# Substitutions in a nanobody against a bacterial isomerase

We start with a nanobody modelled against a patch of loops and helices on 5-carboxymethyl-2-hydroxymuconate isomerase from Streptomycetaceae. All three CDRs and part of the framework meet the target.

Target: MPHIVVEYSDTLTDAFDRRAFGLALHPVVAKTVDTQVAGCKTRFRRVEDAVLADGAPHHAMIHIEVAILSGRDAETKRELSGAVLEVARAHLAPVPGLTVQTTVNVTDLDRAWYAKDEQVFPA

Starting design: DVQLVESGGGLVQPGGSLRLSCAASGFTGPIIAEGWFRQAPGKEREFIGSIIVRRNIKFYAVSEKGRFTISRDNSKNTLYLQMNSLRPEDTAVYYCAAVERLGRGVYTEYWGQGTLVTVSS

Structure prediction before any mutation:
Amino acid sequence: MPHIVVEYSDTLTDAFDRRAFGLALHPVVAKTVDTQVAGCKTRFRRVEDAVLADGAPHHAMIHIEVAILSGRDAETKRELSGAVLEVARAHLAPVPGLTVQTTVNVTDLDRAWYAKDEQVFPA
Amino acid sequence: DVQLVESGGGLVQPGGSLRLSCAASGFTGPIIAEGWFRQAPGKEREFIGSIIVRRNIKFYAVSEKGRFTISRDNSKNTLYLQMNSLRPEDTAVYYCAAVERLGRGVYTEYWGQGTLVTVSS
Repeated sequence: MPHIVVEYSDTLTDAFDRRAFGLALHPVVAKTVDTQVAGCKTRFRRVEDAVLADGAPHHAMIHIEVAILSGRDAETKRELSGAVLEVARAHLAPVPGLTVQTTVNVTDLDRAWYAKDEQVFPA
Repeated sequence: DVQLVESGGGLVQPGGSLRLSCAASGFTGPIIAEGWFRQAPGKEREFIGSIIVRRNIKFYAVSEKGRFTISRDNSKNTLYLQMNSLRPEDTAVYYCAAVERLGRGVYTEYWGQGTLVTVSS
């Protein structure tokens, strides 16, 4: 199941459309790694205080960690990181003077130890 | 109709000060960011500074050396540029720009028509 963690600079709170990004991202991830949208889980962590590059205030970041079940080959993982990067890029409104570095890392979840459950509680 | 209207340009002596305004109207969604730019004759358009409107976070071009200040009156939907210690090389047409959120993941950019600032004896 894809687990996606997005850390983003506080200065991007309005320019980075997180809900639109997550909803656009899930079909792309599911297609790329041959899984279901229903299992995609994206969470967002606002970084209130960060030092980037030379420390100038116009630097900002978006970093995305994507964890998928082990067994995908290097080409699939490379395609995944590129696809995720492009979706992020597409959901960032331009802010003149701001320099934004967007990065994606792909890691494996050990298939042998990964467990999941779903419970539907009736109203 | 979306409009950005700059005003406050004119003739000013070296060392003087001037305050430009950019009145925004006709927006149906939130303005995410606004900025000031200038273009001198025969030169490329130059970034001056910008603001993230909701958070009041400001960015300035390094070349301004603290002479220019951006502010915004949210009740009037008006962006300001305070220019101090003006020099002849500050002579240019000054433009404002704004980024509007039109919907989920959809943005568009607007530009004003500009206001002329002339710094001369």

Numbering runs sequentially along each chain, without an antibody scheme. The binder's Ala33, Phe37, Phe47, Ser50, Ile52 and Phe59 gather around the target's largely nonpolar loop from Val95 to Leu98. Nearby, binder arginines pair with target Asp10, Asp14 and Asp17. Every structure and outcome here comes from a computational prediction of the interface, and none is measured.

1. We begin with Ala33Leu+Tyr107Ile. Ala33 rests against target Val95, while Tyr107 touches target Ala93 and hydrogen-bonds to the Ala15 backbone. The pair is computed to be unfavorable. The variant cannot be placed reliably, but leucine may crowd the loop, and isoleucine lacks tyrosine's hydroxyl.

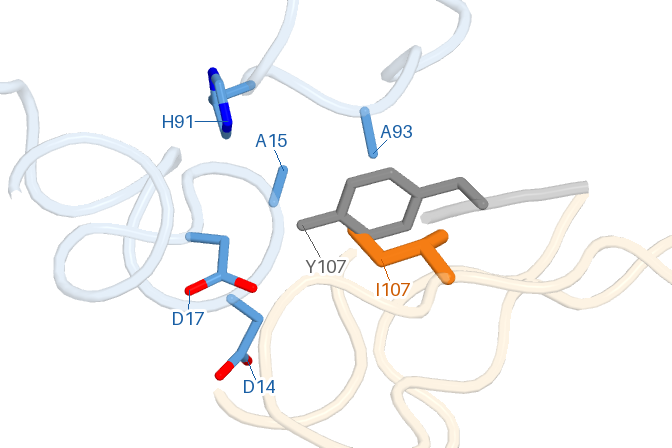
Tyr107Ile near target Ala15 and Ala93, with the old side chain gray, the new one orange and target residues blue. Dashes in these pictures mark polar contacts in a single prediction; the text counts only contacts that most of the models share.

2. Next comes Phe59His+Arg104Val. Phe59 lies against target Pro57, His58 and Leu98, and Arg104 against target Arg19, Ala20 and Leu23. This is computed to be unfavorable, with an uncertain pose. Any relief from separating two positive charges may be outweighed by lost packing or a more polar ring at 59.

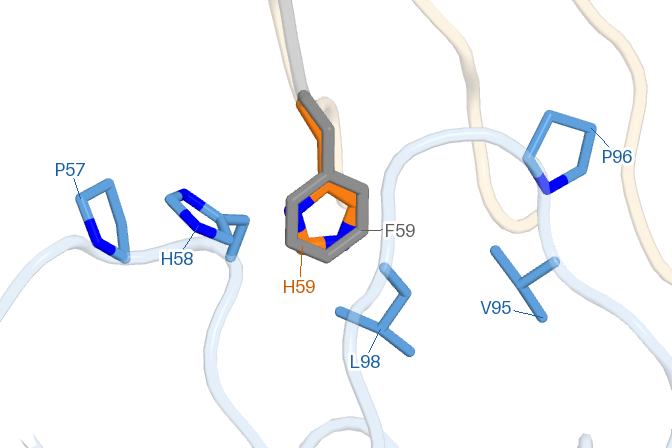
Phe59His beside target Pro57, His58 and Leu98.

3. Arg54Lys+Ile57Thr alters a salt bridge to target Asp14 and a contact with target Thr11, respectively. It is computed to be neutral, so the start remains the running best. Both new residues touch the same partners. Lys54 forms no salt bridge, but binder Arg55 gains a backbone hydrogen bond to Asp14, so gains and losses may cancel.

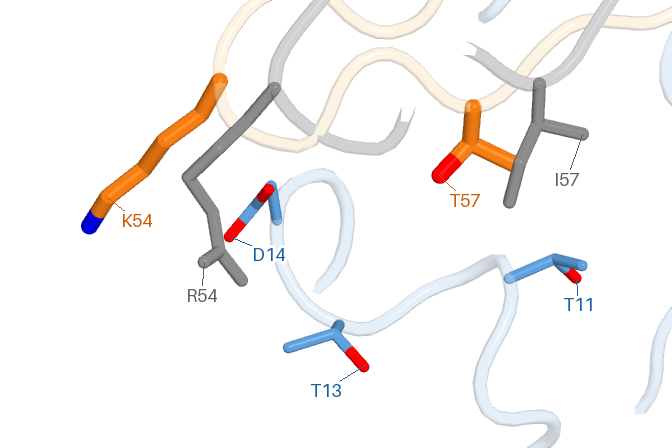
Arg54Lys+Ile57Thr with target Thr11, Thr13 and Asp14.

4. In Phe59Ser+Gly105Arg, we replace the ring beside target Leu98 and a glycine whose backbone hydrogen-bonds to target Asp17. The computed effect is unfavorable. There is no dependable structure to inspect, though serine plausibly leaves the ring's space empty, and arginine may be difficult to accommodate.

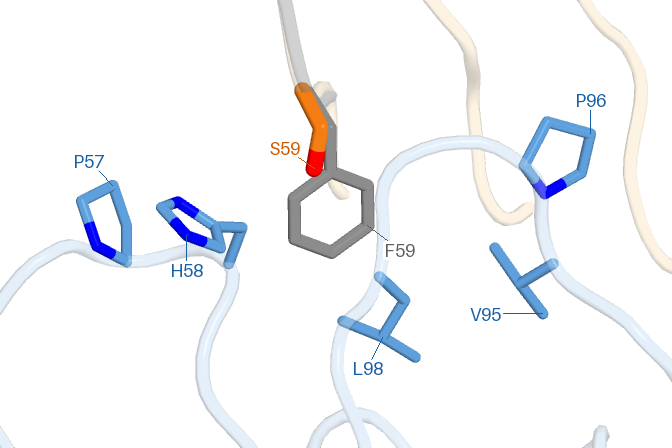
Phe59Ser laid onto the earlier pose, near target Pro57, His58 and Leu98.

5. Now consider Ile32Phe+Arg54Lys. Ile32 touches target Asp14 and Ala15, and Arg54 pairs with that same aspartate. The variant is computed to be strongly favorable and becomes the running best. The pose shifts: Phe32 also reaches target Ala93, Lys54 stays against Asp14, and binder Phe47 meets target His58. The larger ring may span two stretches of the target more fully. Since Arg54Lys also appeared in neutral variant 3, Phe32 is the likelier contributor, although it is not tested alone.

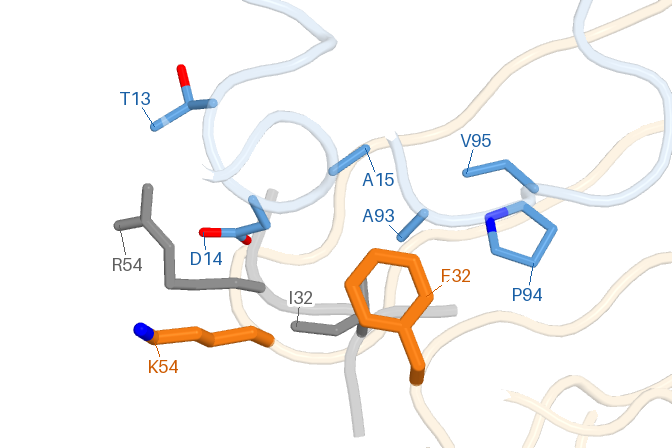
Ile32Phe+Arg54Lys among target Asp14, Ala15, Ala93 and Val95.

6. On this background we make Arg55Gly+Gly105His. Arg55 touches target Thr13 and holds Asp14 through a salt bridge and a backbone hydrogen bond, while Gly105 now has no consistent partner. The pair is computed to be favorable and is carried forward. His105 hydrogen-bonds to target Asp17 and leans on His91. Gly55 only grazes target Asp14, but binder Lys54 takes up the salt bridge, which may cushion the loss of arginine.

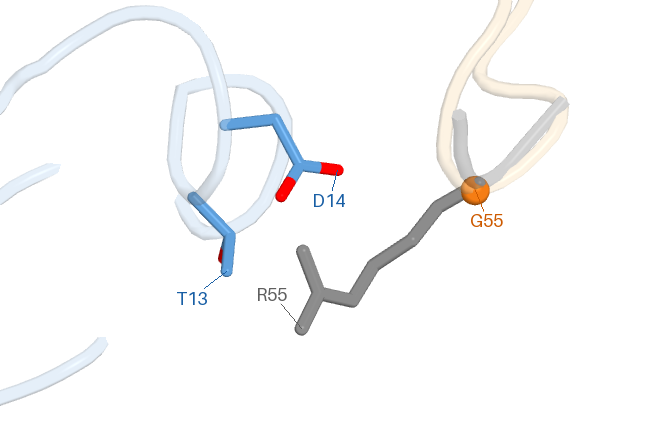
Arg55Gly next to target Thr13 and Asp14.

7. Phe59His+Arg104Gly changes a ring now surrounded by target Thr11, His58, Val95 and Leu98, and an arginine now paired with target Asp17. The result is computed to be strongly unfavorable. His59 retains only Leu98, and Gly104 makes no lasting contact. Thinner packing and the missing charge pair could both contribute.

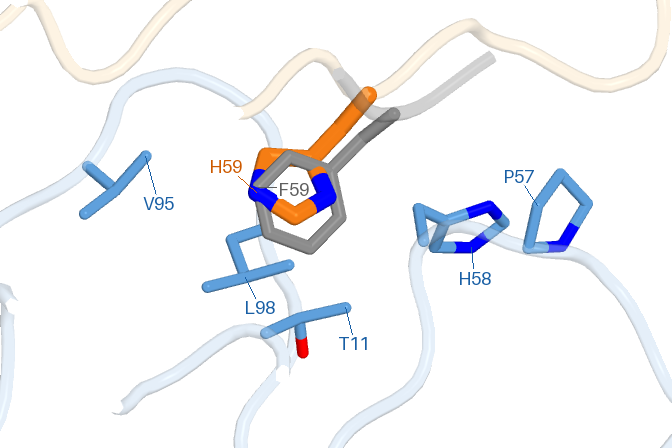
Phe59His with target Thr11, His58, Val95 and Leu98.

8. We turn to Ser50Lys+His105Asn. Ser50 sits against target Pro96 and hydrogen-bonds to its backbone, while His105 engages target Asp17 and His91. This variant is computed to be highly unfavorable, and its placement is unresolved. A long, charged lysine may not fit where serine approaches the backbone so closely.

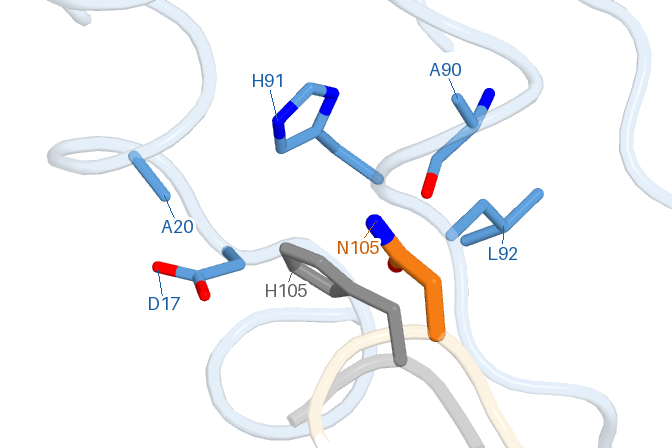
His105Asn overlaid on the earlier pose, near target Asp17 and His91.

9. Ser50Ile+His105Asn revisits those contacts with target Pro96, Asp17 and His91, this time with a nonpolar residue at 50. Again the computed effect is strongly unfavorable, without a trustworthy pose. Isoleucine cannot supply serine's side-chain hydrogen bond, but both variants share Asn105, so we cannot separate the causes.

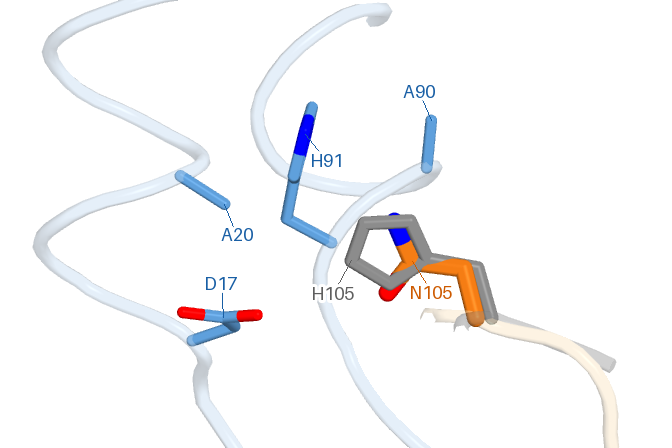
His105Asn beside target Asp17, Ala20, Ala90 and His91.

10. With Ile57Thr+His105Gly, we change the residue touching target Thr11 and remove the ring that meets target Asp17 and His91. The change is computed to be neutral and is not kept. Thr57 still touches Thr11, while Gly105 loses both partners. Elsewhere, binder Phe32 reaches target Val95 and binder Gly55 gains a backbone hydrogen bond to target Asp14, perhaps compensating.

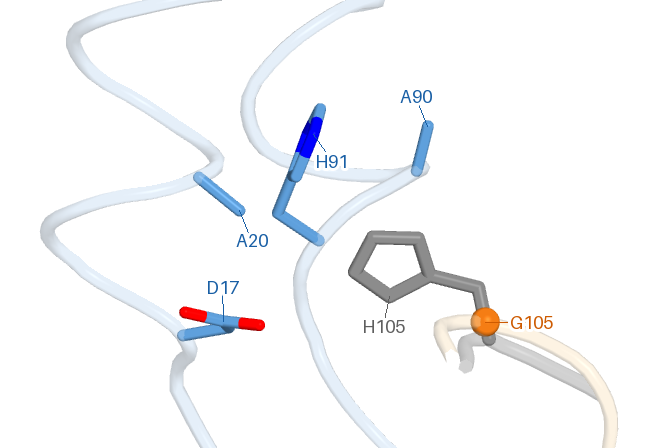
His105Gly near target Asp17 and His91.

11. Ser50Arg+Phe59Leu replaces the serine bonded to target Pro96 and the ring adjoining target Val95 and Leu98. Together they are computed to be very unfavorable. No reliable arrangement emerges, but we can suspect too much bulk at one point on the loop and too little at another.

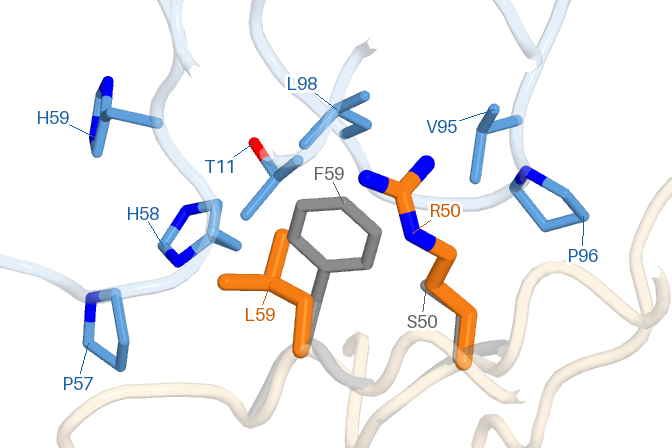
Ser50Arg+Phe59Leu laid onto the earlier pose, with target His58, Val95, Pro96 and Leu98.

12. Take Ile52Tyr+His105Leu. Ile52 contacts target Val95, and His105 holds its hydrogen bond to target Asp17. This too is computed to be strongly unfavorable. With the pose in doubt, we have only chemistry to go on: tyrosine may be too large, and leucine's side chain cannot hydrogen-bond.

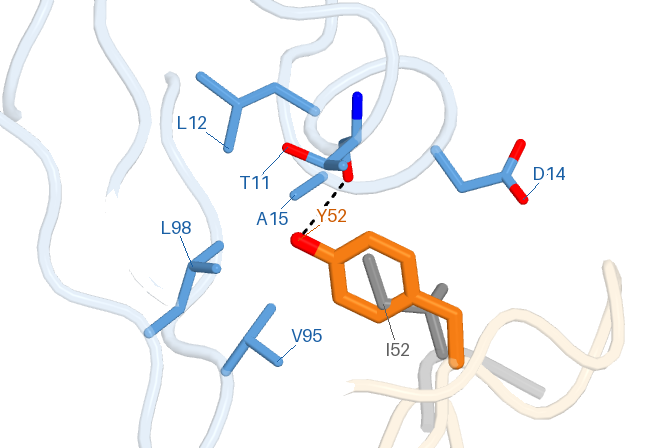
Ile52Tyr among target Thr11, Asp14, Val95 and Leu98.

13. In Lys54His+Tyr107Thr, the outgoing lysine pairs with target Asp14 and the tyrosine covers target Ala93 and Pro94. The computed outcome is markedly unfavorable. His54 touches Asp14 without a salt bridge, Thr107 reaches only Pro94, and binder His105 loses its hydrogen bond to target Asp17. Reduced coverage and fewer polar interactions probably add up.

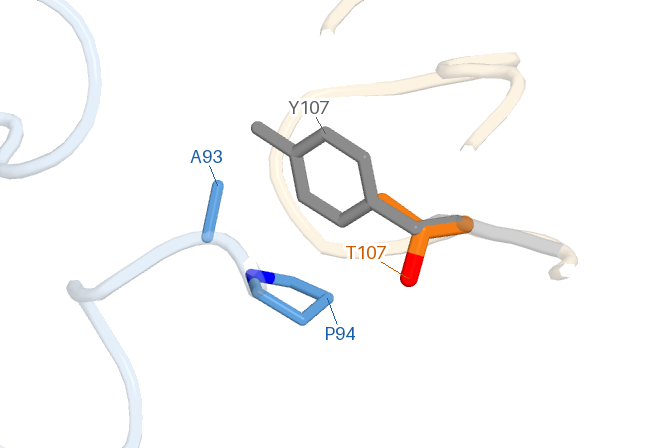
Tyr107Thr beside target Ala93 and Pro94.

14. Lys54Tyr+Phe59Leu alters the same salt bridge, along with the ring touching target Thr11, His58, Val95 and Leu98. It is computed to be strongly unfavorable. Tyr54 meets target Asp14 without a charge, and Leu59 loses His58 and Val95, suggesting that nonpolar character alone may not suffice at 59.

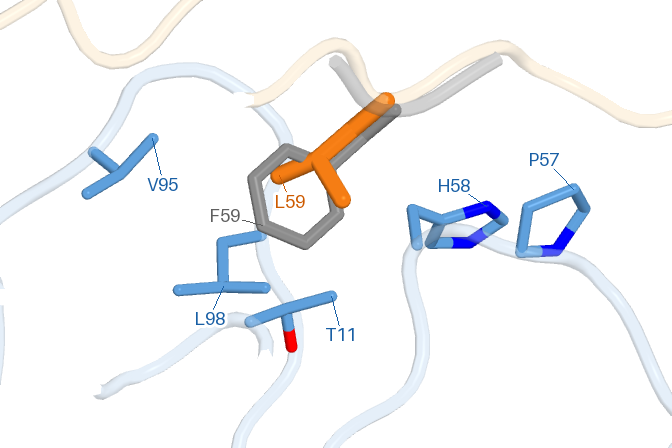
Phe59Leu with target Thr11, His58, Val95 and Leu98.

15. Gly55Arg+Ile57Thr replaces a glycine that just brushes target Asp14 and the isoleucine against target Thr11. The variant is computed to be favorable and becomes the running best. Arg55, the starting residue, takes the Asp14 salt bridge back from binder Lys54 and adds a backbone hydrogen bond. Thr57 keeps Thr11, and binder Phe32 gains target Val95. Both removing and restoring Arg55 occur in favorable pairs, so its value may depend on the accompanying substitutions.

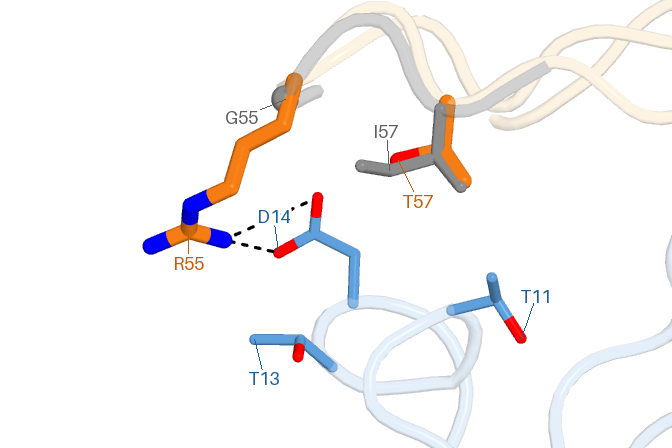
Gly55Arg+Ile57Thr near target Thr11, Thr13 and Asp14.

16. His105Tyr+Thr108Asp changes the histidine at target Asp17 and His91, plus a threonine with no regular target partner. The pair is computed to be unfavorable. Tyr105 keeps His91 but loses the hydrogen bond, a plausible cause. Asp108 finds no consistent partner, so the contacts do not reveal its role.

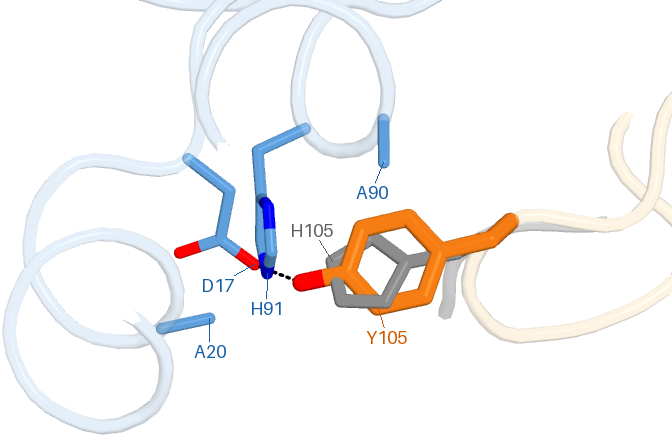
His105Tyr beside target Asp17 and His91.

17. Ala33Phe+Ser50Val enlarges two small residues that touch target Val95 and Pro96, respectively. The effect is computed to be strongly unfavorable, and the pose is unsettled. Crowding of the loop and loss of serine's hydroxyl are both reasonable explanations.

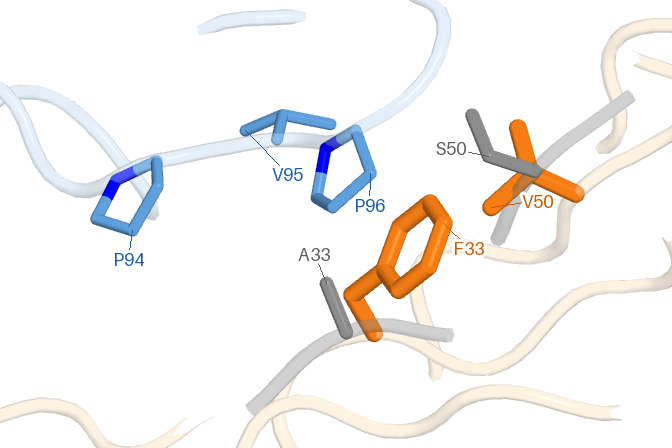
Ala33Phe+Ser50Val with target Pro94, Val95 and Pro96.

The overall best is variant 15, which differs from the start by Ile32Phe+Arg54Lys+Ile57Thr+Gly105His. It is computed to be far more favorable than the start, with a confidently predicted interface.

Its sequence: DVQLVESGGGLVQPGGSLRLSCAASGFTGPIFAEGWFRQAPGKEREFIGSIIVKRNTKFYAVSEKGRFTISRDNSKNTLYLQMNSLRPEDTAVYYCAAVERLGRHVYTEYWGQGTLVTVSS

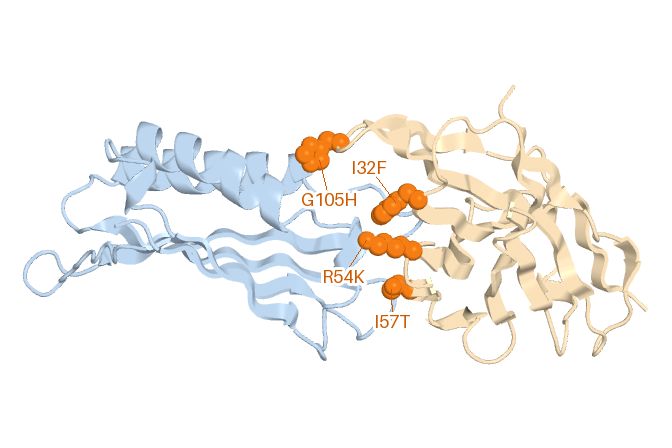
The whole final complex, with the target pale blue, the binder pale orange and side chains that differ from the start as orange spheres.

So what does this target want? The predictions favor a close fit around its Ala93 to Leu98 loop, with binder aromatics at 32, 59 and 107, alongside the unvaried framework residues Phe37 and Phe47. Between those rings, they favor keeping small Ala33, aliphatic Ile52 and Ser50 with its hydrogen bond to the target backbone.

At the acidic patch, they favor positive binder residues at 54 and 55 near target Asp14, and binder Arg104 and His105 near target Asp17. Glycine at 105 can be tolerated, and either threonine or isoleucine serves at 57. The predictions argue against extra bulk at 33, 50 or 52, smaller or more polar replacements for Phe59, trimming Tyr107, and removing the charge at 54 or 104. Because the substitutions come in pairs, each of these single-position preferences remains an inference.